# Designing a nanobody against a Campylobacter DUF302 protein

The target is a DUF302 domain-containing protein from Campylobacter, and the sequence used may be a single domain of it.

Target sequence: MFEHSKLAKEVNLEMRDTVVVAFGAPKAGTPLMQCEPSIALELPLKMVIYKDNDSKTVVAYRDIKDIAKSYGANCDEVVNKLSAAQSNFFKAITK

Starting nanobody (VHH): QVQLQESGGGLVQAGGSLRLSCAASGTILSNKVMGWYRQAPGKEREFVATILTERIALYADSVKGRFTISRDNAKNTVYLQMNSLKPEDTAVYYCAVIDLGKGDLPFSPLYWGQGTQVTVSS

The predicted pose of the binder on its target:
């Protein structure tokens, strides 16, 4: 877990409350990296949780389908599986 | 060993409030991701709330605005304040330590409490 706002304070900078949570396992990520080695730069998959200007909690993540498209990765079966896993994880914490 | 002890459940009328407590031994909760889950009869256990940092918590949509998760580090205890209770909130409520590590499910509970019954009558 990366607490960006806490780290910013250590260098005397202020920012909104912000944390990044990494999620993933070798069983999920390995088939994708086998298909497209360069996509390893984007793994593990992540979410950001932050407070907006109204102090409401926002959750954001990038769908692996969009990431794979930007890499030109032709790995649809693996990508669709991971995209479904992202969606299920998101529903478990935000619904 | 890590042990989690829930308390504060009971019978309450719709519109009422309860505060659940989860006291821990064998670990320091301030360094952990903690969560509350619930299970109604005949249903799967479902996510209710998690506290990620002192200032950031996440909630299931069905409880957002009514429930508040918090912690008291001095007492090594996590709380769930439940307001505006509805009959559909009736369930056994479980406290859990959540793994953010390299496991197959990053938000997989590692340790569960015993559960405390909450019953909301109409």
């Amino acid at each position: 877990m990366f607490e960006h706002s806490k780290l910013a304070k250590e260098v005397n900078l202020e920012m909104r409350d912000t944390v990044v949570v990494a999620f993933g396992a070798p069983k999920a990520g390995t088939p994708l990296m086998q298909c497209e080695p360069s996509i390893a730069l984007e793994l593990p998959l992540k979410m950001v949780i932050y407070k907006d200007n109204d102090s409401k909690t926002v959750v954001a993540y990038r769908d692996i389908k969009d990431i794979a498209k930007s890499y030109g990765a032709n790995c649809d079966e693996v990508v669709n599986k991971l995209s479904a896993a992202q969606s299920n994880f998101f529903k478990a914490i935000t619904k | 060993q890590v042990q989690l002890q829930e308390s504060g459940g009971g019978l309450v009328q719709a519109g009422g409030s309860l505060r659940l407590s989860c006291a821990a031994s064998g670990t320091i909760l301030s360094n952990k991701v903690m969560g509350w889950y619930r299970q109604a009869p005949g249903k799967e256990r479902e996510f209710v709330a998690t506290i990620l940092t002192e200032r950031i918590a996440l909630y299931a949509d069905s409880v957002k605005g009514r429930f508040t998760i918090s912690r008291d580090n001095a007492k090594n205890t996590v709380y769930l304040q439940m307001n505006s209770l509805k009959p559909e909130d009736t369930a056994v409520y479980y406290c859990a330590v959540i793994d953010l590590g390299k496991g197959d499910l990053p938000f997989s509970p590692l340790y569960w409490g015993q559960g405390t019954q909450v019953t909301v009558s109409s």

The site spans target strands bearing Val19, Val21, Phe23 and Ile49, a helix bearing Phe89 and Ile93, and neighboring loops. The binder starts out meeting it with CDR2, CDR3 and some framework. Numbering runs sequentially along each chain, without an antibody scheme.

All structures and changes in binding here are predictions, not measurements. Each variant is compared with its parent, the best design up to that point. Mutations are always in the binder.

## Y59K, L100F, G103D and F107Y

What follows from one CDR2 and three CDR3 mutations?

Result: Predicted binding is essentially unchanged, and the parent stays. The binder shifts position. Its Phe100 extends from target Val21 to Phe23, Phe89 and Ile93, while its Asp103 meets target Ala25 and Lys27. Binder Tyr107 gives up target Ile93 but reaches Ala85 and Asn88, and binder Lys59 has no steady partner. These rearranged contacts bring no net benefit.

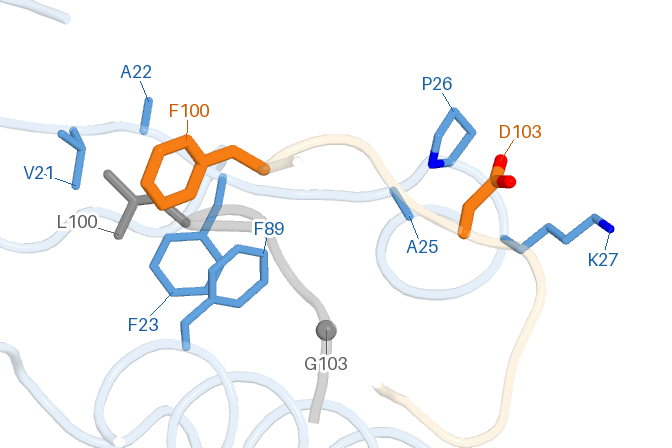
L100F and G103D near target Val21, Phe23 and Lys27, with the old binder overlaid on the new pose, old side chains gray, new ones orange and target residues blue. Throughout, dashed lines are the polar contacts of just the one model drawn; the text counts only contacts that most of the models share.

## G103F

What does an aromatic ring do in place of this CDR3 glycine?

Result: There is no clear predicted change, so the mutation is dropped. The glycine only grazes target Ala25, whereas the ring lies against Phe23, Gly24, Leu45 and Ala85. Binder Phe47 loses target Ala92. Touching more surface need not improve a design.

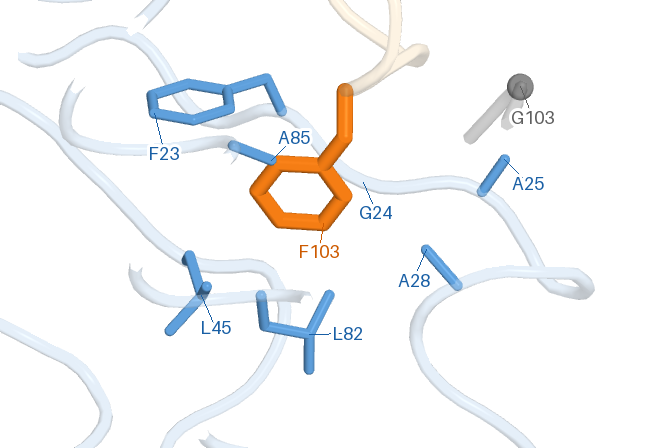
G103F near target Phe23, Leu45 and Ala85, with the old binder overlaid on the new pose.

## L52F

How does phenylalanine compare with leucine in CDR2?

Result: This is a predicted gain, and the variant becomes the parent. Leucine rests on target Ile49 alone, while phenylalanine also reaches Val21 and Ile93. The broad nonpolar ring probably fills the space between strands and helix better. Elsewhere, hydrogen bonds form to target Thr57 and Gly24, and binder Asp104 makes a salt bridge with target Lys27.

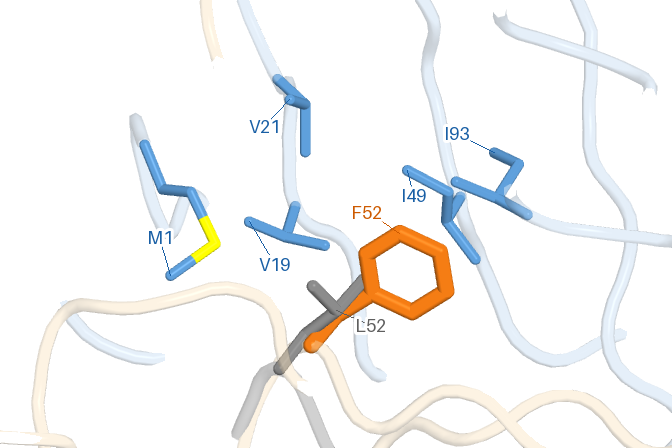
L52F among target Val21, Ile49 and Ile93.

## L58I, G103F, L105P and P109A

What happens when a CDR2 isomer swap accompanies three CDR3 mutations?

Result: Predicted binding is improved, and all four are carried forward. Binder Ile58 keeps target Thr57 and trades Val59 for Thr94. At two previously unengaged positions, binder Phe103 covers target Phe23, Gly24, Ala85, Asn88 and Phe89, and binder Pro105 meets Ala85. Binder position 109 stays clear of the target, and the salt bridge to target Lys27 disappears. Added packing along the helix may help, but no one mutation can be credited.

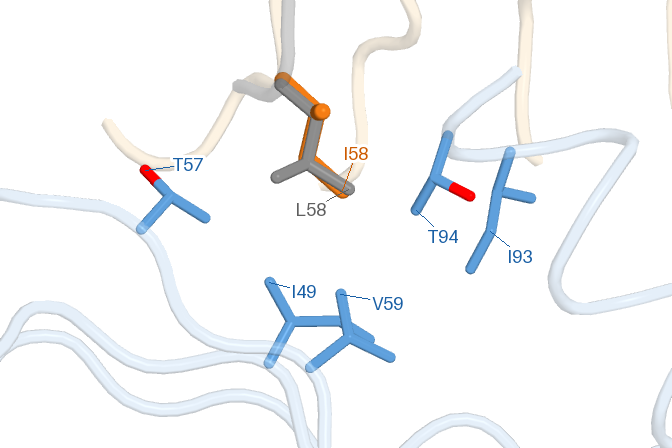
L58I beside target Thr57, Val59 and Thr94.

## F52H

How does histidine fare at this CDR2 position?

Result: The predicted loss is large, and the parent stays. Histidine retains target Ile49 and Ile93 but lets go of Val21, which binder Leu100 now touches. A smaller, polar ring is probably a poor match for hydrocarbon side chains that offer its nitrogens no hydrogen bonds.

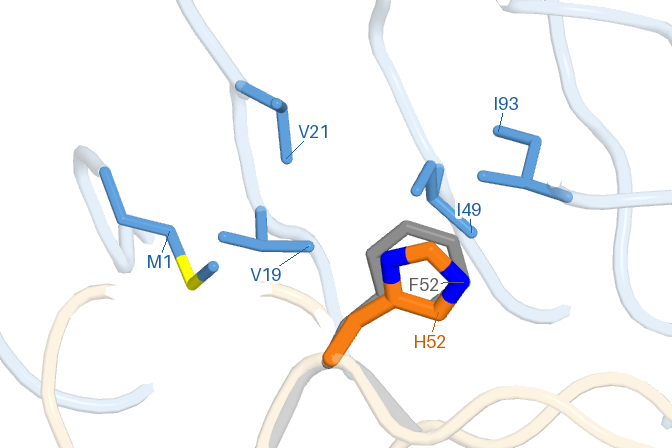
F52H among target Val21, Ile49 and Ile93.

## N31D, I56Y, G101S and F103L

What comes of mutating all three CDRs together?

Result: Predicted binding is sharply reduced, so none is kept. Binder Ile56 lies along target Asp17, Thr18, Val19 and Ile49. Tyrosine keeps only Ile49 of these, turning toward Thr57 and the Ile93 backbone. Binder Leu103 loses target Gly24 and Asn88, while positions 31 and 101 remain peripheral. The binder shifts, weakening framework contact with the helix and bringing its Glu54 near the like-charged target Glu3. Tyrosine's bulk is a plausible but unisolated cause.

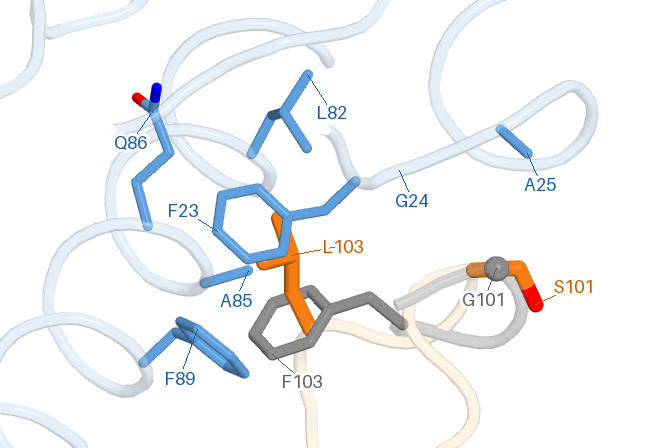
F103L and G101S near target Phe23, Gly24, Ala85 and Phe89.

## F52L

What does returning to leucine do in the current parent?

Result: It brings a predicted loss, and phenylalanine stays. Leucine touches target Val19 and Ile49 but no longer Val21 or Ile93, and binder Pro105 leaves target Ala85. Together with the histidine variant, this suggests the position needs both size and nonpolar character.

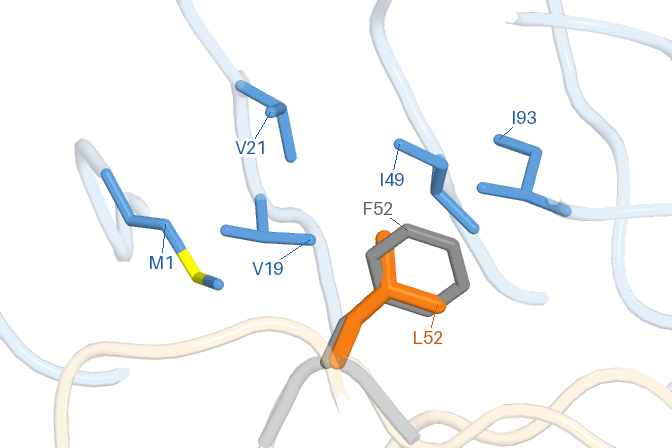
F52L near target Val19, Val21, Ile49 and Ile93.

## V33I and G101Q

What is the effect of larger side chains in CDR1 and CDR3?

Result: Predicted binding holds about level, and the parent is retained. Binder Ile33 settles on target Val21, which valine only brushes. Binder Gln101, like the glycine before it, skims target Gly24 and Ala25. Both positions seem to have room for the extra atoms.

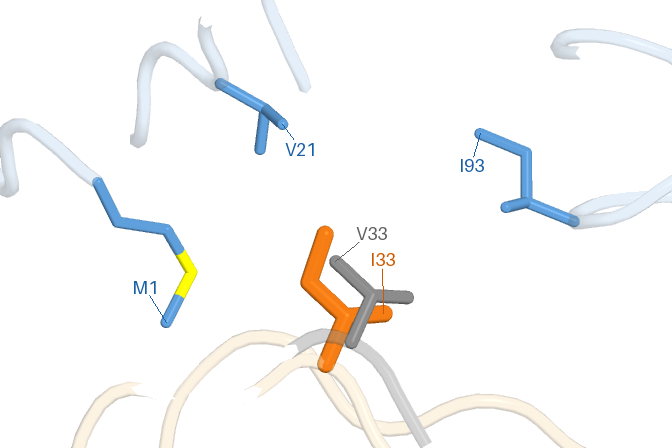
V33I near target Met1, Val21 and Ile93.

## K32Q, F52L, K102N and F103G

What if both the CDR2 and CDR3 rings are replaced, along with two lysines?

Result: Predicted binding is reduced, and the set is dropped. Binder Leu52 again misses target Val21 and Ile93, and binder Gly103 loses all the ring's packing. Binder Gln32 and Asn102 stay marginal, while the salt bridge to target Lys27 returns. F52L alone gives a comparable setback, so the other mutations need not be adding to it.

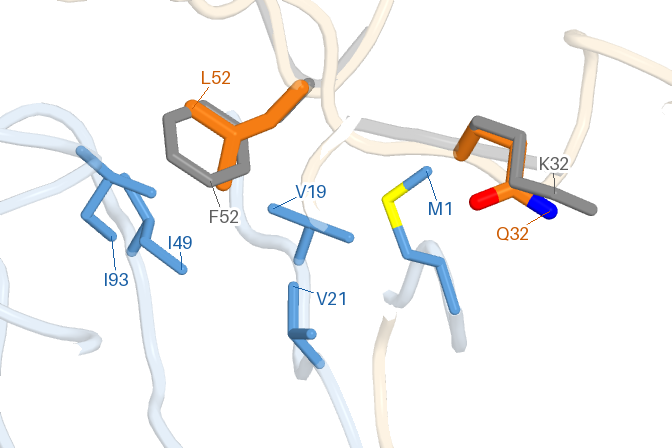
F52L and K32Q, with target Met1, Val19, Val21 and Ile93.

## L100E

How does a negative charge fare at this CDR3 position?

Result: Predicted binding is about the same, so leucine stays. Glutamate gives up packing on target Phe23 and Phe89 but preserves the backbone hydrogen bond to Gly24. Binder Phe103 adds its own backbone bond to that glycine. The main chain may matter more here than the side chain, or the new contacts may compensate.

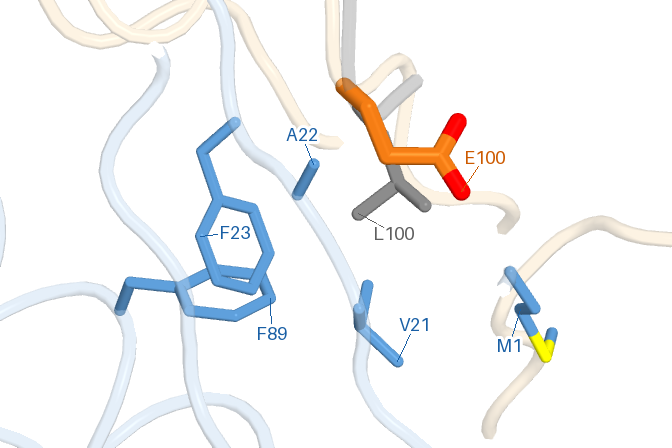
L100E near target Val21, Phe23 and Phe89.

## K32L and V33N

What happens when one CDR1 position turns nonpolar and its neighbor polar?

Result: A large predicted loss leaves the parent in place. Binder Leu32 drifts from target Met1, and binder Asn33 loses valine's light touch on target Val21 and Ile93. The binder shifts, and its Tyr37 and Phe47 lose contacts with target Ala92, Ile93 and Thr94. Such faint CDR1 contacts hardly explain the drop, though asparagine may sit badly beside the nonpolar patch.

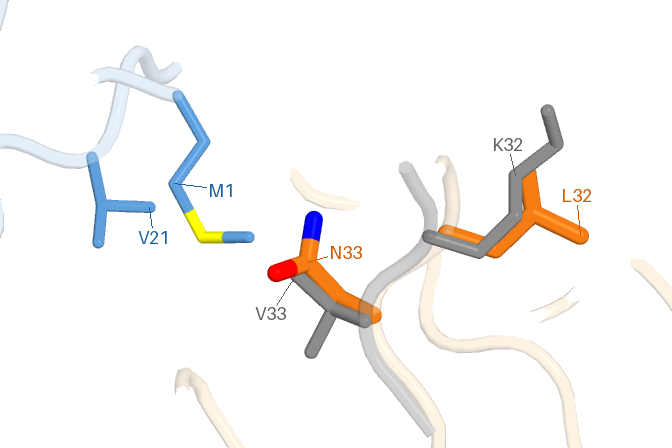
V33N and K32L near target Met1 and Val21, with the old binder overlaid on the new pose.

## I56F

How does a ring compare with this branched CDR2 side chain?

Result: Predicted binding falls steeply, and isoleucine stays. Phenylalanine keeps target Asp17, Thr18, Val19 and Ile49 and adds Tyr50 and Lys51, but its neighbors suffer. Binder Thr53 leaves target Val19, binder Arg55 stops packing on target Asp17, and binder Ala57 loses its hydrogen bond to target Thr57. The ring probably wedges CDR2 away from the strands, which would also fit the earlier tyrosine variant.

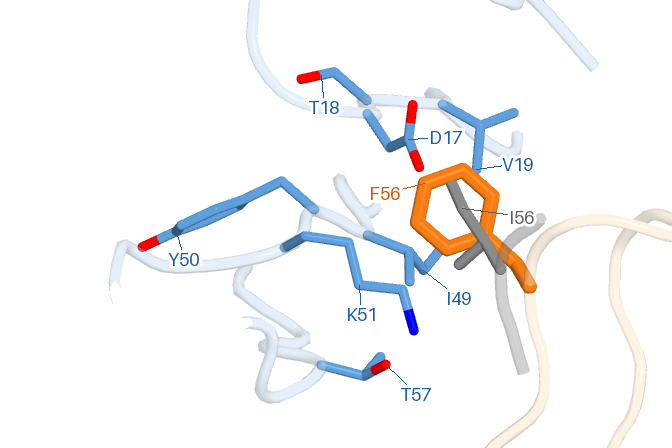
I56F beside target Asp17, Val19, Ile49 and Lys51.

## N31W and I58K

What do a CDR1 tryptophan and a CDR2 lysine do together?

Result: The predicted loss is large, and neither is kept. No reliable pose emerges, so new contacts cannot be read. In the parent, binder Asn31 grazes target Met1, and binder Ile58 sits against target Thr57 and Thr94. Burying a charge there could be costly, but the tryptophan may also contribute.

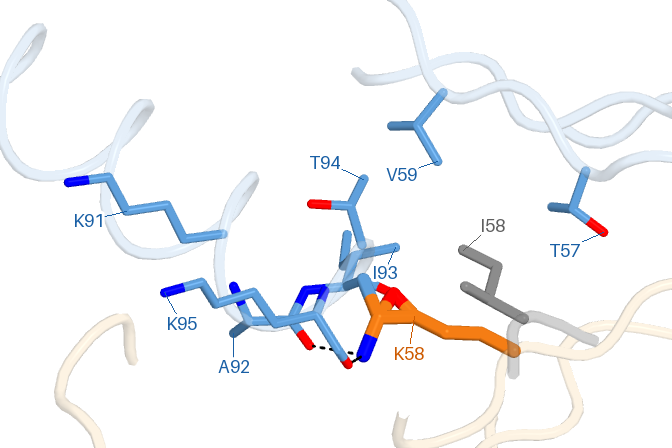
I58K near target Thr57, Ile93 and Thr94.

## F52S, I58R, F103V and P106F

What follows from two mutations each in CDR2 and CDR3?

Result: Predicted binding is greatly reduced, and the parent stands. The binder's placement is too uncertain to assign contacts. Serine and valine replace rings that cover target Ile93 and Phe89 respectively, arginine brings charge toward target Thr57, and phenylalanine replaces a proline that grazes target Asn88. Losing binder Phe52 is a likely contributor, given the single mutations there.

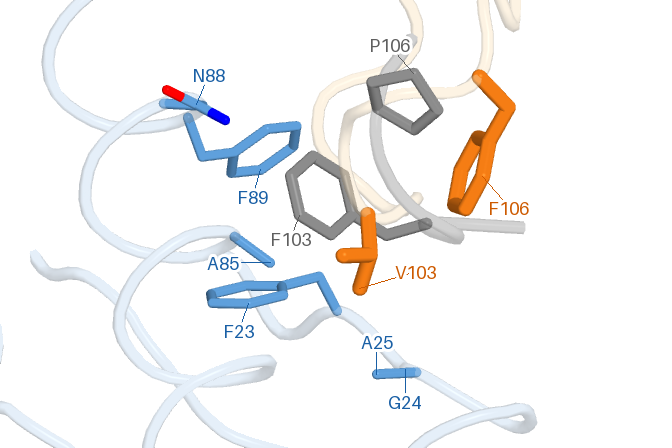
F103V and P106F near target Phe23, Asn88 and Phe89.

## V33L, F52Q, I56L and I98N

How do two aliphatic swaps combine with two polar replacements?

Result: This variant shows a large predicted loss and is set aside. It has no dependable pose. Amides replace binder Phe52 and Ile98, the latter a partner of target Phe89, while the leucines reshape side chains near target Val19 and Val21. Poorer nonpolar packing is a reasonable guess, though the effects cannot be separated.

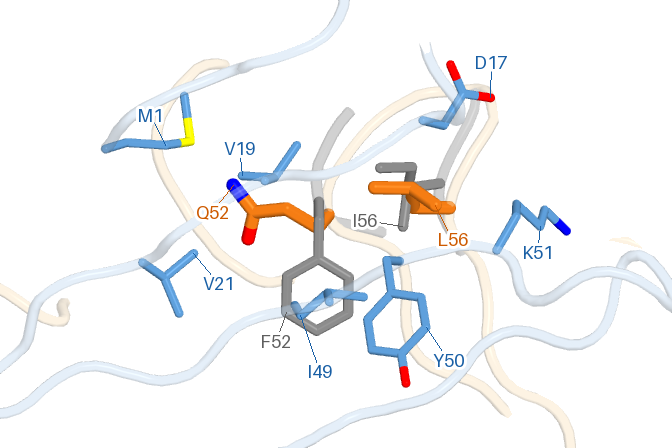
I56L and F52Q near target Val19, Val21 and Ile49.

## P106N and L110I

What do these two mutations late in CDR3 do?

Result: Predicted binding is effectively unchanged, and the parent remains. Binder Asn106 loses proline's faint contact with target Asn88, and binder Ile110 skims target Ala92 just as leucine does. Neither position appears to carry much of the interface.

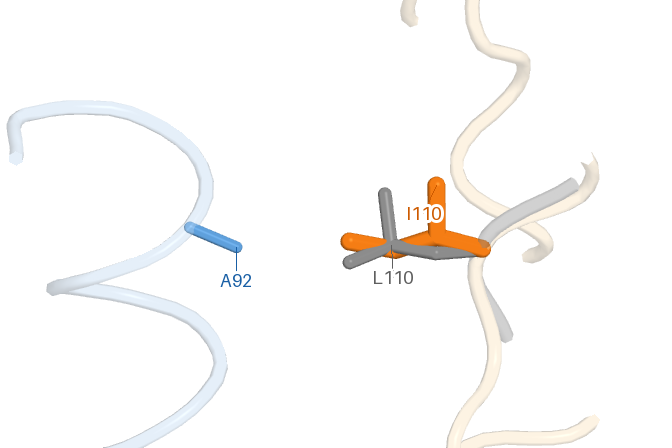
L110I beside target Ala92.

## G101E and K102N

What happens when CDR3 gains an acid and loses a lysine?

Result: The pair gives a predicted gain and enters the parent. Both old residues only brush target Gly24 and Ala25. Now binder Asn102 rests on target Pro26, and binder Glu101 grazes Gly24 and Pro26. Binder Phe103 exchanges packing on target Phe23 and Ala85 for a backbone hydrogen bond to Gly24. A more negative loop may suit the nearby target Lys27, but neither mutation is tested alone.

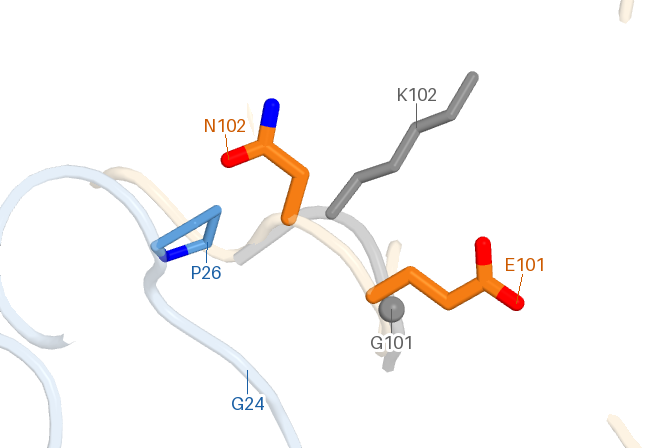
K102N and G101E beside target Gly24 and Pro26.

## N102S and P105L

How do serine and leucine fare at these CDR3 positions?

Result: Predicted binding is reduced, and both are dropped. The shorter binder Ser102 loses target Pro26, and binder Leu105 keeps target Asn88 but not Ala85. Binder Phe103 moves toward target Phe23 and Ala28, losing Asn88 and its bond to Gly24. Asparagine's reach, proline's rigidity or both may help hold the loop in place.

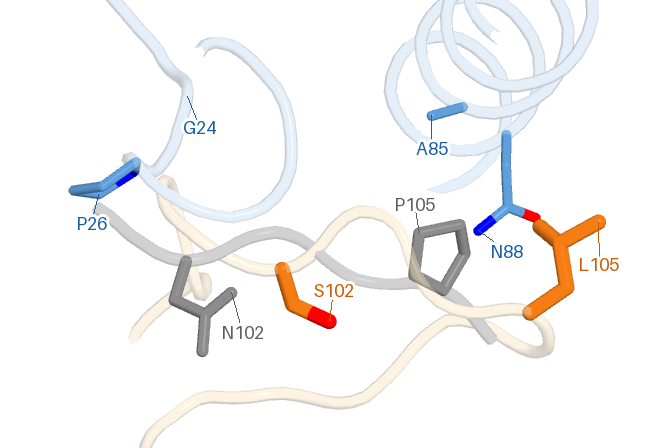
P105L and N102S near target Pro26, Ala85 and Asn88.

## What this target wants from a binder

The best design carries L52F, L58I, G101E, K102N, G103F, L105P and P109A. Its predicted binding is greatly improved over the start, and its interface is modelled with confidence.

Final sequence: QVQLQESGGGLVQAGGSLRLSCAASGTILSNKVMGWYRQAPGKEREFVATIFTERIAIYADSVKGRFTISRDNAKNTVYLQMNSLKPEDTAVYYCAVIDLENFDPPFSALYWGQGTQVTVSS

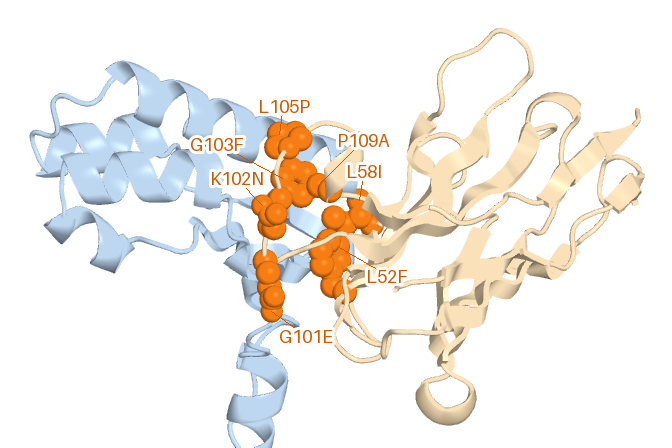
The final complex, with the target pale blue, the binder pale orange and side chains that differ from the start as orange spheres.

The predictions favor a large nonpolar ring at binder position 52, bridging target Val21, Ile49 and Ile93. They favor compact, branched isoleucine at binder position 56, against target Val19, and retain another at 58, beside target Thr57 and Thr94. Around this core, binder Arg55 pairs with target Asp17, and framework Tyr37 and Phe47 hold the end of the target helix.

In CDR3, the favored arrangement has backbone hydrogen bonds to target Gly24, binder Asn102 on target Pro26, binder Asp104 paired with target Lys27, and binder Phe103 and Pro105 along the helix. The support here comes from combined mutations, and binder positions 100, 106 and 110 appear tolerant.

The predictions argue against smaller or polar residues at binder position 52 and rings at 56. Less certainly, they disfavor positive charge at 58 and asparagine at 33. Extra contacts are worth little when they displace those a neighbor already makes.